Side-chain edits to a minibinder against an Algoriphagus DUF2442 protein

An aspartate on a strand, flanked by a leucine and a phenylalanine, is the most distinctive residue of this site on the DUF2442 domain-containing protein from Algoriphagus. Nearby helices add further phenylalanines to the surface offered to a 68-residue minibinder. All structures and changes in binding described here come from computation, not measurement.

Target sequence: MERVKKIELIREKTIEFEFSDGSKSQIDFDKFLGDSTLTNPLNQSDYFAQVKIYEDGRGIYWPNGLDFCADFLKRSSFDIHISQFQAT

Starting binder sequence: GKVEPGKYYYIIVFSESGNVAVIDEKGNIVAVEQLPEEQRKNLKVFDKRLVKAVLTEDGKIEVEIVDQ

Here is the predicted structure of the unmutated complex.
């Protein structure tokens, strides 16, 4: 199970992560921004900057309870491929 | 993007707290929600589910898992 060791804000909505295996990746959170209650505050740069790592490194979180688990972050870019879940 | 009541979307679970990204047919994240506890038991990070957008009595749009 991967852990987040370090984070660094590189650009307004981009965070660089260092994981427990020493790997690094950069994630642009623009795709998560919007009007949803959980994500709306992220549109403000000073709120976005309040991101923290959980004490055990299992993920990152913001004050309102929005969080991302380390394994999700580690799989890099949020390329979300949608397949049909419906079957006949 | 906006979630339309009565339409179907996909969710992907991205946190152990039950936070999900609501995803349209093009793969765009159109909302982020936290599922009620009874809907999210047995869900794990990366799980994908079909949901239907519903309008609640207080005027909020929520998602309900269709085939839990």
């Amino acid at each position: 199970m991967e852990r987040v060791k370090k984070i660094e804000l590189i650009r307004e909505k981009t965070i660089e992560f260092e994981f427990s295996d020493g790997s690094k990746s950069q994630i642009d959170f623009d795709k998560f921004l919007g009007d949803s209650t959980l994500t709306n505050p992220l549109n403000q740069s000073d709120y976005f900057a309040q991101v923290k790592i959980y004490e055990d490194g299992r993920g990152i979180y913001w004050p309102n309870g929005l969080d991302f688990c380390a394994d999700f972050l580690k799989r890099s870019s949020f390329d979300i491929h949608i397949s049909q879940f419906q079957a006949t | 993007g906006k979630v339309e009541p009565g339409k179907y979307y996909y969710i992907i679970v991205f946190s152990e707290s039950g936070n999900v990204a609501v995803i349209d047919e093009k793969g765009n994240i159109v909302a982020v929600e936290q599922l009620p506890e009874e809907q999210r038991k047995n869900l794990k990070v990366f799980d994908k589910r079909l949901v239907k957008a519903v309008l609640t009595e207080d005027g909020k749009i929520e998602v309900e898992i269709v085939d839990q």

In the starting model, that aspartate, target Asp67, hydrogen-bonds to binder Ser15, Ser17 and Asn19. Binder Phe14 lies among target Phe32, Leu66, Asp67, Phe68 and Phe72, and its backbone hydrogen-bonds to that of target Cys69. Binder Phe46 rests against target Asp71, Phe72 and Arg75, while binder Tyr10 and Lys48 meet target Phe85. Each trial edits the current lead, initially this design.

Trial 1, Glu25Lys + Phe46Asn, is predicted to stabilize the complex. On the binder's fourth strand, Asn46 keeps the old ring's contacts with target Phe72 and Arg75, gives up Asp71 and adds a hydrogen bond to Ser77. Lys25, in a loop, only grazes target Ile82, where glutamate had no steady partner. A small amide may suit this partly polar patch, although the edits are not tested separately. Both are carried forward.

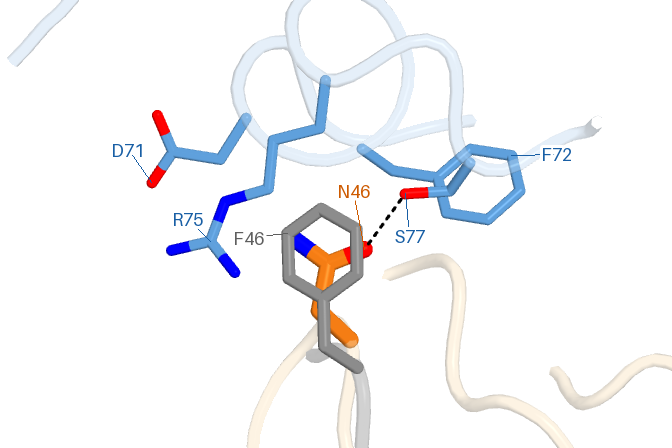
Phe46Asn beside target Asp71, Phe72, Arg75 and Ser77, with the old side chain gray, the new one orange and the target's residues blue. Each close-up shows one of several predicted models, with close polar atoms joined by dashes; the discussion ignores those that don't recur across predictions.

Trial 2, Ser15Ile + Gln34Val, scores far below the current lead and is dropped. The variant has no reliable placement, so only the old contacts offer clues. Binder Gln34 merely brushes target Leu38, whereas Ser15 packs against and hydrogen-bonds to target Asp67. Replacing that hydroxyl with a bulky hydrocarbon beside a carboxylate is the likelier cause.

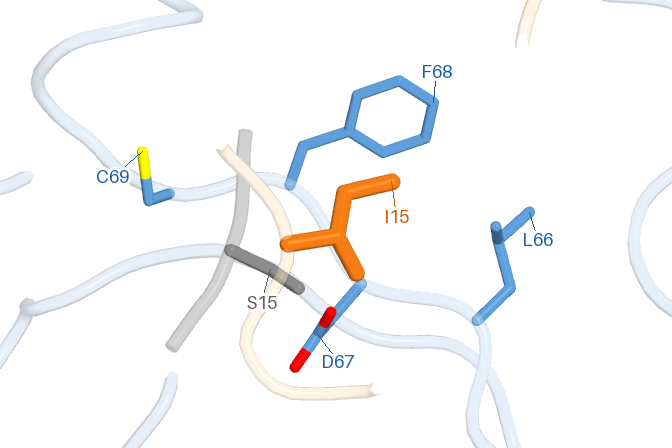
Ser15Ile with target Leu66, Asp67, Phe68 and Cys69.

Trial 3, Ile23Leu, leaves predicted affinity about the same and is not adopted. This second-strand position loses its contact with target Ile80, and binder Tyr10 loses target Ile82, while binder Asn46 gains a hydrogen bond to the backbone of target Asp71. These shifts may offset one another.

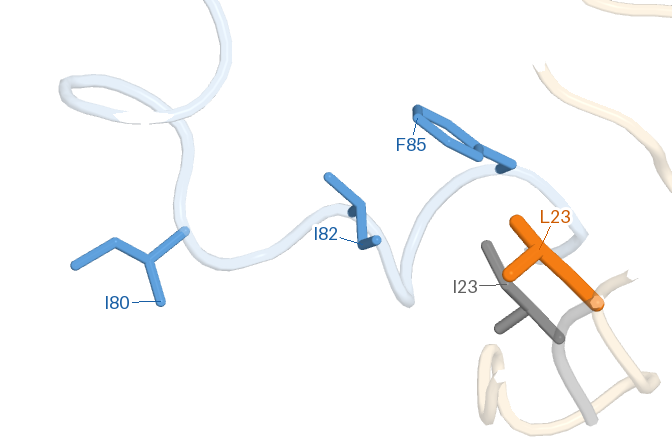
Ile23Leu near target Ile80, Ile82 and Phe85.

In trial 4, Lys25Tyr + Val32Ile, the modelled interaction gets weaker, and neither edit is kept. Val32, on the binder's third strand, touches target Leu38 and Thr39 and makes a backbone hydrogen bond to Ser36; isoleucine retains only Thr39. Position 25 trades a marginal contact with target Ile82 for one with Gln86. The extra methyl group at 32 may fit poorly, though the tyrosine could also contribute.

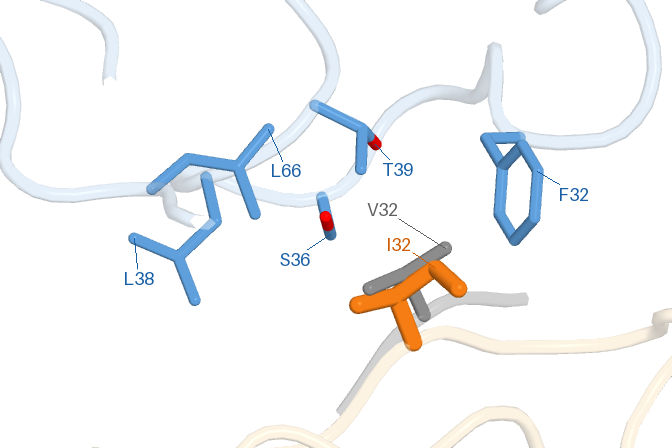
Val32Ile with target Phe32, Ser36, Leu38, Thr39 and Leu66.

With Phe14Leu in trial 5, predicted affinity is higher, and the variant becomes the current lead. In this binder loop, leucine keeps target Phe68, Phe72 and the backbone bond to Cys69, but no longer reaches Phe32, Leu66 or Asp67. Binder Asn19 and Asn46 gain hydrogen bonds to the target backbone at Gly65 and Asp71, respectively. The smaller side chain may let the surrounding polar groups settle closer, repaying the lost packing.

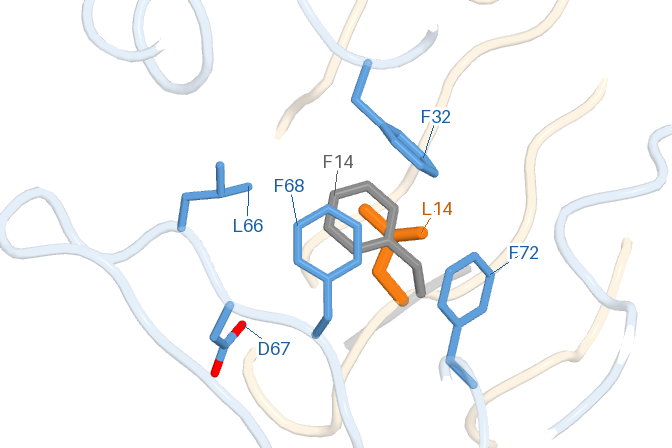
Phe14Leu among target Phe32, Leu66, Asp67, Phe68 and Phe72.

Trial 6, Leu14Val + Asn46Met, is predicted to destabilize the complex and is set aside. Val14 has the same partners as leucine. Met46 lies against target Phe72 and Arg75 but lacks the amide's hydrogen bonds to Asp71 and Ser77, and binder Val45 and Lys48 lose target Phe72 and Phe85, respectively. The missing hydrogen bonds are a plausible cause, although a cost from the shorter valine cannot be excluded.

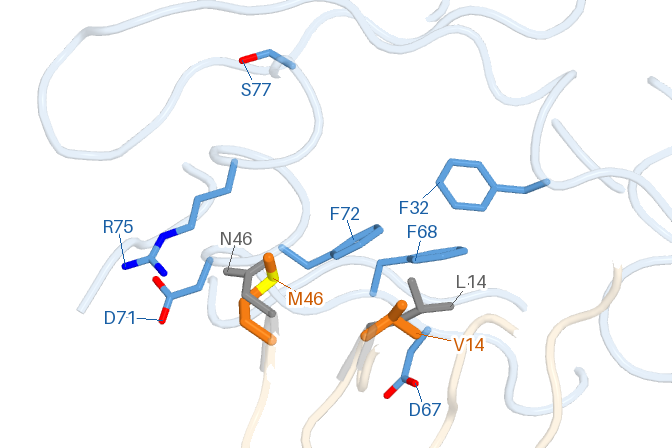
Leu14Val + Asn46Met with target Phe68, Asp71, Phe72, Arg75 and Ser77.

Trial 7, Glu4Ile, scores about level with the current lead, which stays in place. Neither side chain at this loop position makes steady contact with the target, which probably explains why removing the charge matters so little.

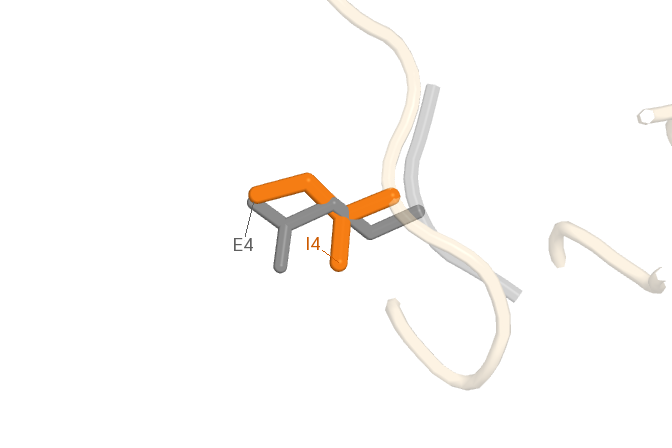
Glu4Ile, with no target residue close enough to be drawn.

Trial 8, Tyr10Phe, leaves the modelled interaction essentially unchanged and is not taken up. Either ring on the binder's first strand rests against target Phe85, so the hydroxyl appears dispensable. Binder Asn46 picks up target Arg75 without evident benefit.

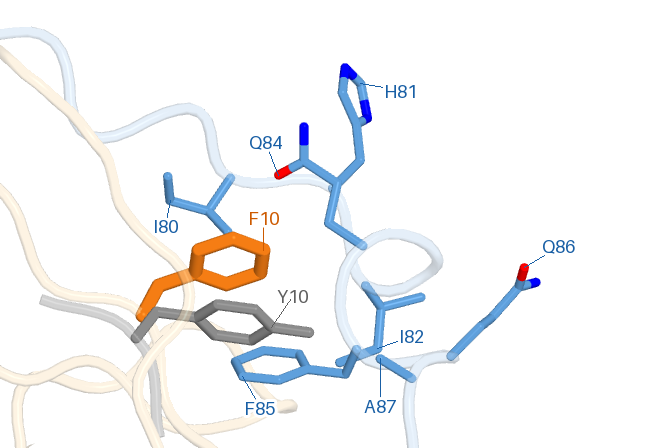
Tyr10Phe near target Ile80, Ile82, Phe85 and Ala87.

Trial 9, Tyr10Phe + Glu16Asp + Lys48Ile, scores above the current lead, and all three edits are carried forward. In the binder loop, Asp16 contacts target Cys69, where glutamate had no steady partner. Phe10 and fourth-strand Ile48 both keep target Phe85, and binder Ile23 shifts from target Ile80 to Ile82. Since Tyr10Phe alone is neutral, the gain probably involves the other edits. Isoleucine may offer an aromatic ring a better nonpolar partner than lysine does, but its share cannot be separated from that of Asp16.

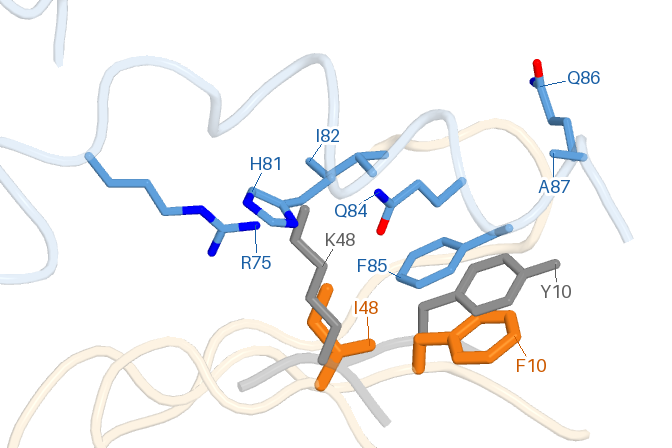
Lys48Ile + Tyr10Phe with target Arg75, His81, Ile82 and Phe85.

For trial 10, Leu14Phe + Ala31Thr + Glu33Asp, predicted affinity is lower, and the current lead stands. Third-strand positions 31 and 33 only skim target Ser36 and Leu38, before and after. Phe14 regains target Leu66 and Asp67, but binder Asn19 loses its bond to the backbone of target Gly65. This mirrors trial 5 and suggests that the ring's wider reach comes at the expense of the neighbouring polar fit.

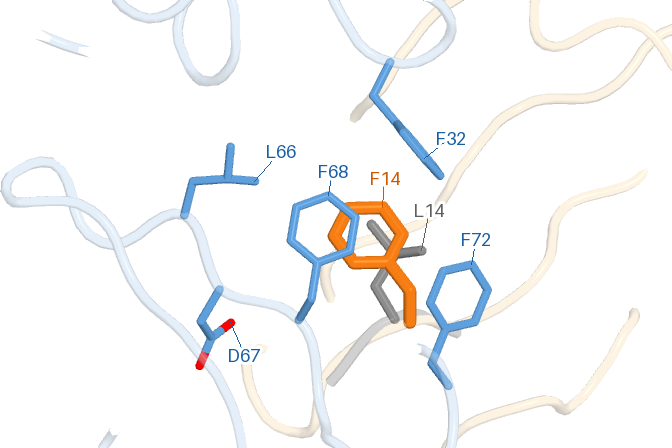
Leu14Phe among target Phe32, Leu66, Asp67, Phe68 and Phe72.

Trial 11, Phe10Tyr + Glu33Met + Asn46Gly, weakens the modelled interaction and is discarded. Gly46 loses the hydrogen bond to target Asp71 and the packing against Phe72, and scarcely reaches Arg75. Tyr10 leaves target Phe85 for a faint contact with Ala87, while position 33 remains peripheral. Removing the side chain at 46, which may also loosen the strand, is a likely contributor.

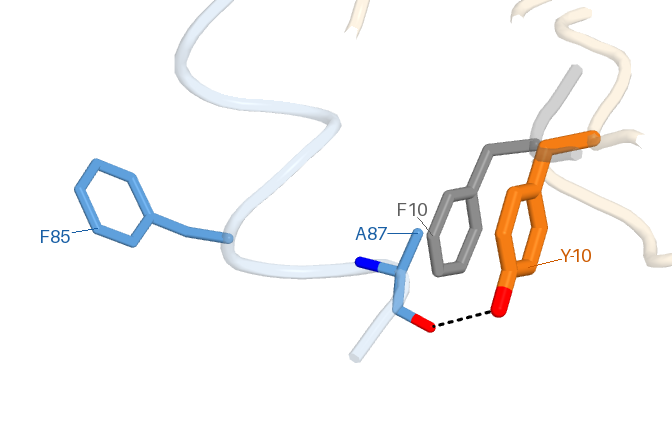
Phe10Tyr with target Phe85 and Ala87.

Trial 12, Ile12Pro + Leu14Glu + Gln34Asn, is predicted to destabilize the complex severely and is rejected. No dependable bound arrangement emerges. In the current lead, binder Ile12 touches target Phe72, Leu14 touches Phe68 and Phe72, and Gln34 is marginal. Proline could disrupt the first strand, and glutamate would put a charge against aromatic rings; either might suffice.

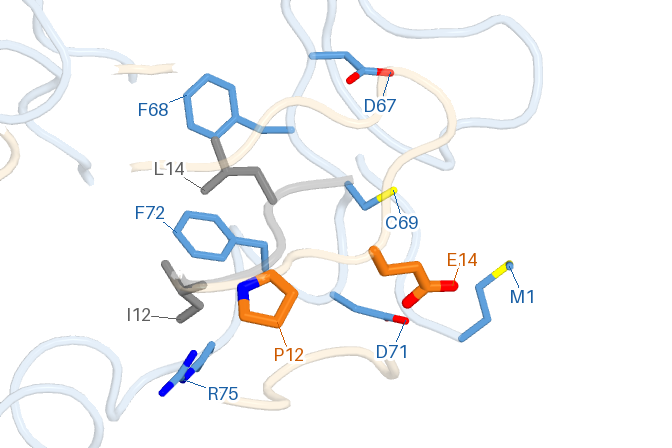
Leu14Glu + Ile12Pro laid onto the earlier design's pose, with target Asp67, Phe68, Cys69 and Phe72.

In trial 13, Leu14Met + Asn19Pro, predicted affinity is much lower, and both edits are dropped. Met14 preserves leucine's contacts and adds target Phe32. Pro19, on the second strand, meets target Leu38 but loses the asparagine's hydrogen bonds to Gly65 and Asp67. The bonds from binder Ser17 to target Asp67 and from binder Val32 to target Ser36 also vanish. Proline, which has no hydrogen-bond donor and fits strands poorly, is the more probable cause.

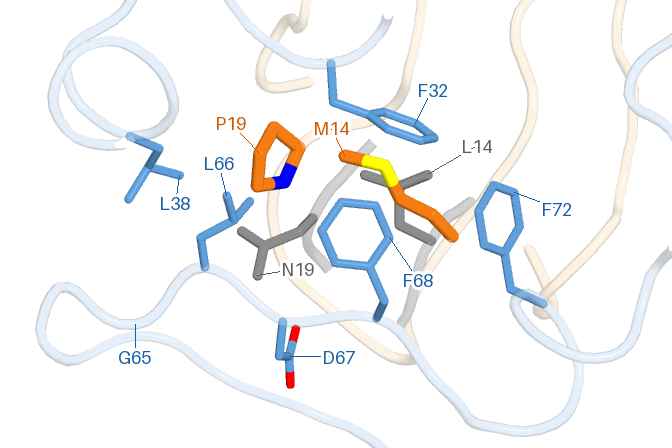
Leu14Met + Asn19Pro with target Phe32, Leu38, Gly65, Asp67, Phe68 and Phe72.

Trial 14, Ser17Tyr + Lys26Thr, scores about the same as the current lead and is not retained. Tyr17 exchanges the serine's hydrogen bond to target Asp67 for glancing contacts with Tyr54 and Asp67. Thr26 loses a faint contact with target Gln86, and binder Asp16 leaves target Cys69. These loop contacts therefore seem to contribute little or to be easily compensated.

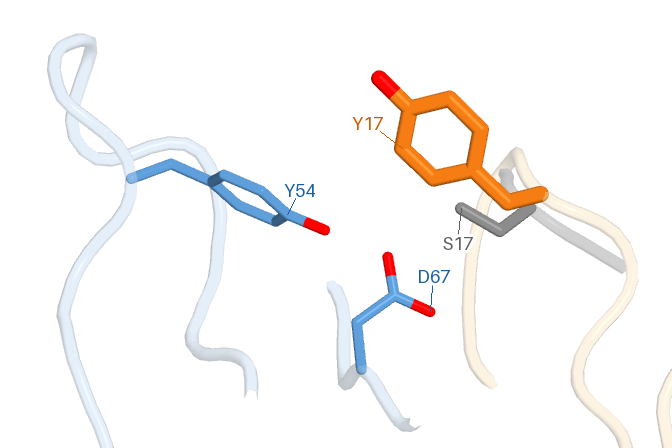
Ser17Tyr beside target Tyr54 and Asp67.

Trial 15, Leu14Asp + Ile29Asp + Val45Leu, scores far below the current lead and goes no further. The model cannot place the variant with confidence. All three binder loop positions previously supplied nonpolar packing: Leu14 against target Phe68 and Phe72, Ile29 against Lys31 and Phe32, and Val45 against Cys69, Asp71 and Phe72. Stripping water from carboxylates to set them against phenylalanines is probably costly, though no single edit is isolated.

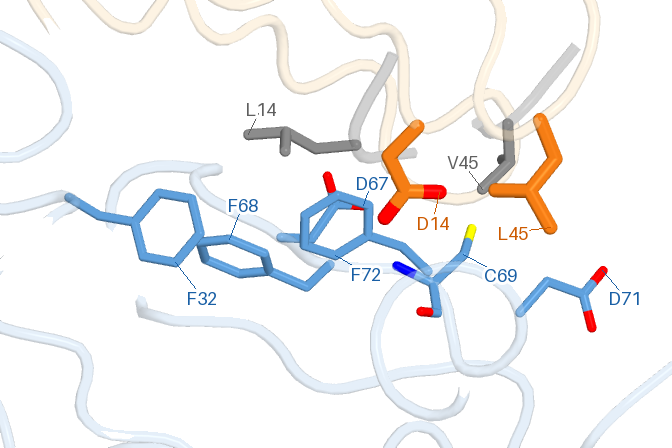
Leu14Asp + Val45Leu laid onto the earlier design's pose, with target Phe68, Cys69, Asp71 and Phe72.

With Lys2Gln + Leu14Phe + Val45Ile in trial 16, the modelled interaction gets weaker, so the current lead is unchanged. Binder position 2 has no steady target contact either way, and Ile45 keeps valine's partners. Phe14 spreads onto target Phe32, Leu66 and Asp67, while binder Asp16 loses target Cys69 and binder Asn19 again loses target Gly65. That recurring loss points toward the phenylalanine.

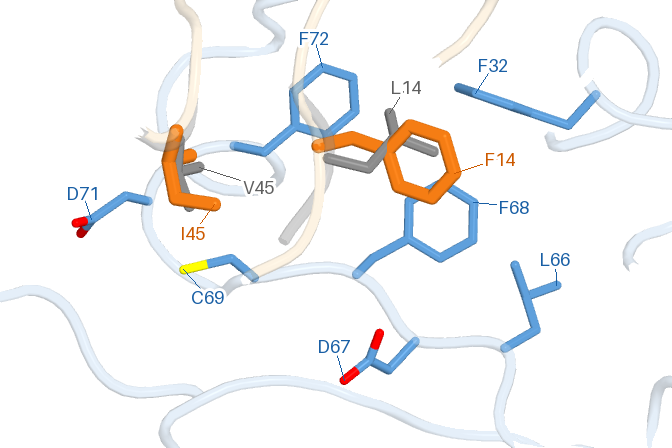
Leu14Phe + Val45Ile with target Phe32, Leu66, Asp67, Phe68, Cys69 and Phe72.

Trial 17, Leu14Lys + Ile48Pro, lowers predicted affinity sharply and is rejected. Its position on the target is too uncertain to assign contacts. Lysine would bring a charge to target Phe68 and Phe72, while proline replaces a partner of target Phe85 and may distort the binder's fourth strand. Either could account for the result.

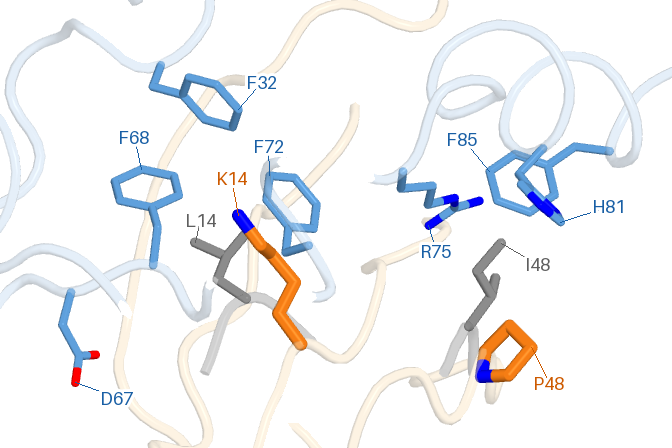
Leu14Lys + Ile48Pro laid onto the earlier design's pose, with target Phe68, Phe72, His81 and Phe85.

Trial 18, Asn46Ala + Ile48Ser, is predicted to destabilize the complex and is not kept. Ala46 loses the bond to target Asp71 and the contact with Arg75, and hardly reaches Phe72. Ser48 only brushes target Phe85. Both side chains seem too short to engage the target, and new contacts from binder Leu14 to target Phe32 and from binder Val32 to target Leu38 do not make up the difference.

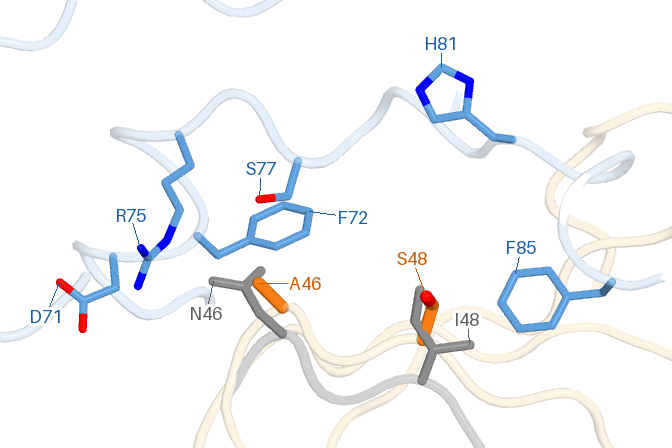
Asn46Ala + Ile48Ser with target Asp71, Phe72, Arg75 and Phe85.

Trial 19, Ile23Leu, makes no appreciable difference to predicted affinity and is not adopted. Isoleucine sits against target Ile82 and Phe85, whereas leucine only skims Ile80 and Ile82. As in trial 3, close packing at this position appears to matter little.

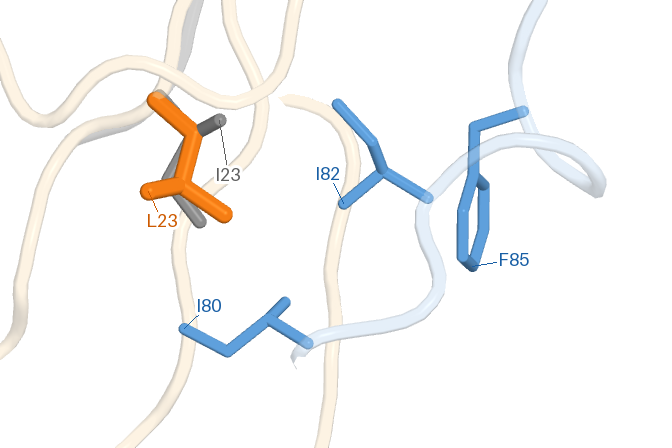
Ile23Leu beside target Ile80, Ile82 and Phe85.

The best design overall comes from trial 9 and carries Tyr10Phe + Phe14Leu + Glu16Asp + Glu25Lys + Phe46Asn + Lys48Ile. It scores far above the starting design, and its interface is predicted with confidence.

Final binder sequence: GKVEPGKYYFIIVLSDSGNVAVIDKKGNIVAVEQLPEEQRKNLKVNDIRLVKAVLTEDGKIEVEIVDQ

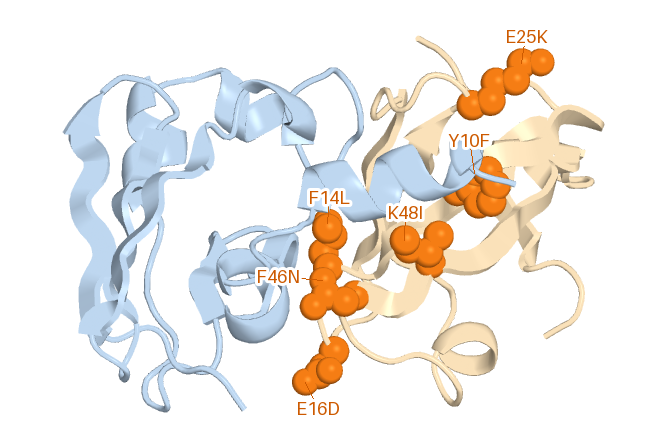
The whole final complex, with the target pale blue, the binder pale orange and the side chains that differ from the start as orange spheres.

The predictions favor a binder that answers target Asp67 with small hydrogen-bonding side chains and the nearby phenylalanines with nonpolar ones. The clearest preference is at binder position 14, where leucine outperforms phenylalanine against target Phe68 and Phe72 while preserving the backbone bond to Cys69. The other preferences rest on combined edits and are less certain. They are Ser15 and Asn19 facing target Asp67 and, for Asn19, Gly65; Val32 beside target Ser36 and Thr39; Asn46 at the partly polar surface of target Asp71 and Arg75; and Ile48, alongside an aromatic ring at 10, against target Phe85. Binder Ile12, Ile29 and Val45 supply further nonpolar packing, while positions 4, 17, 23 and 26 tolerate the substitutions tried.

The predictions disfavor designs with a charge of either sign at binder position 14, a bulky nonpolar residue at 15, proline in the interface strands, or very small side chains at 46 and 48. On this target, they tend to favor a side chain that leaves neighbouring hydrogen bonds intact over a larger one that touches more of the surface.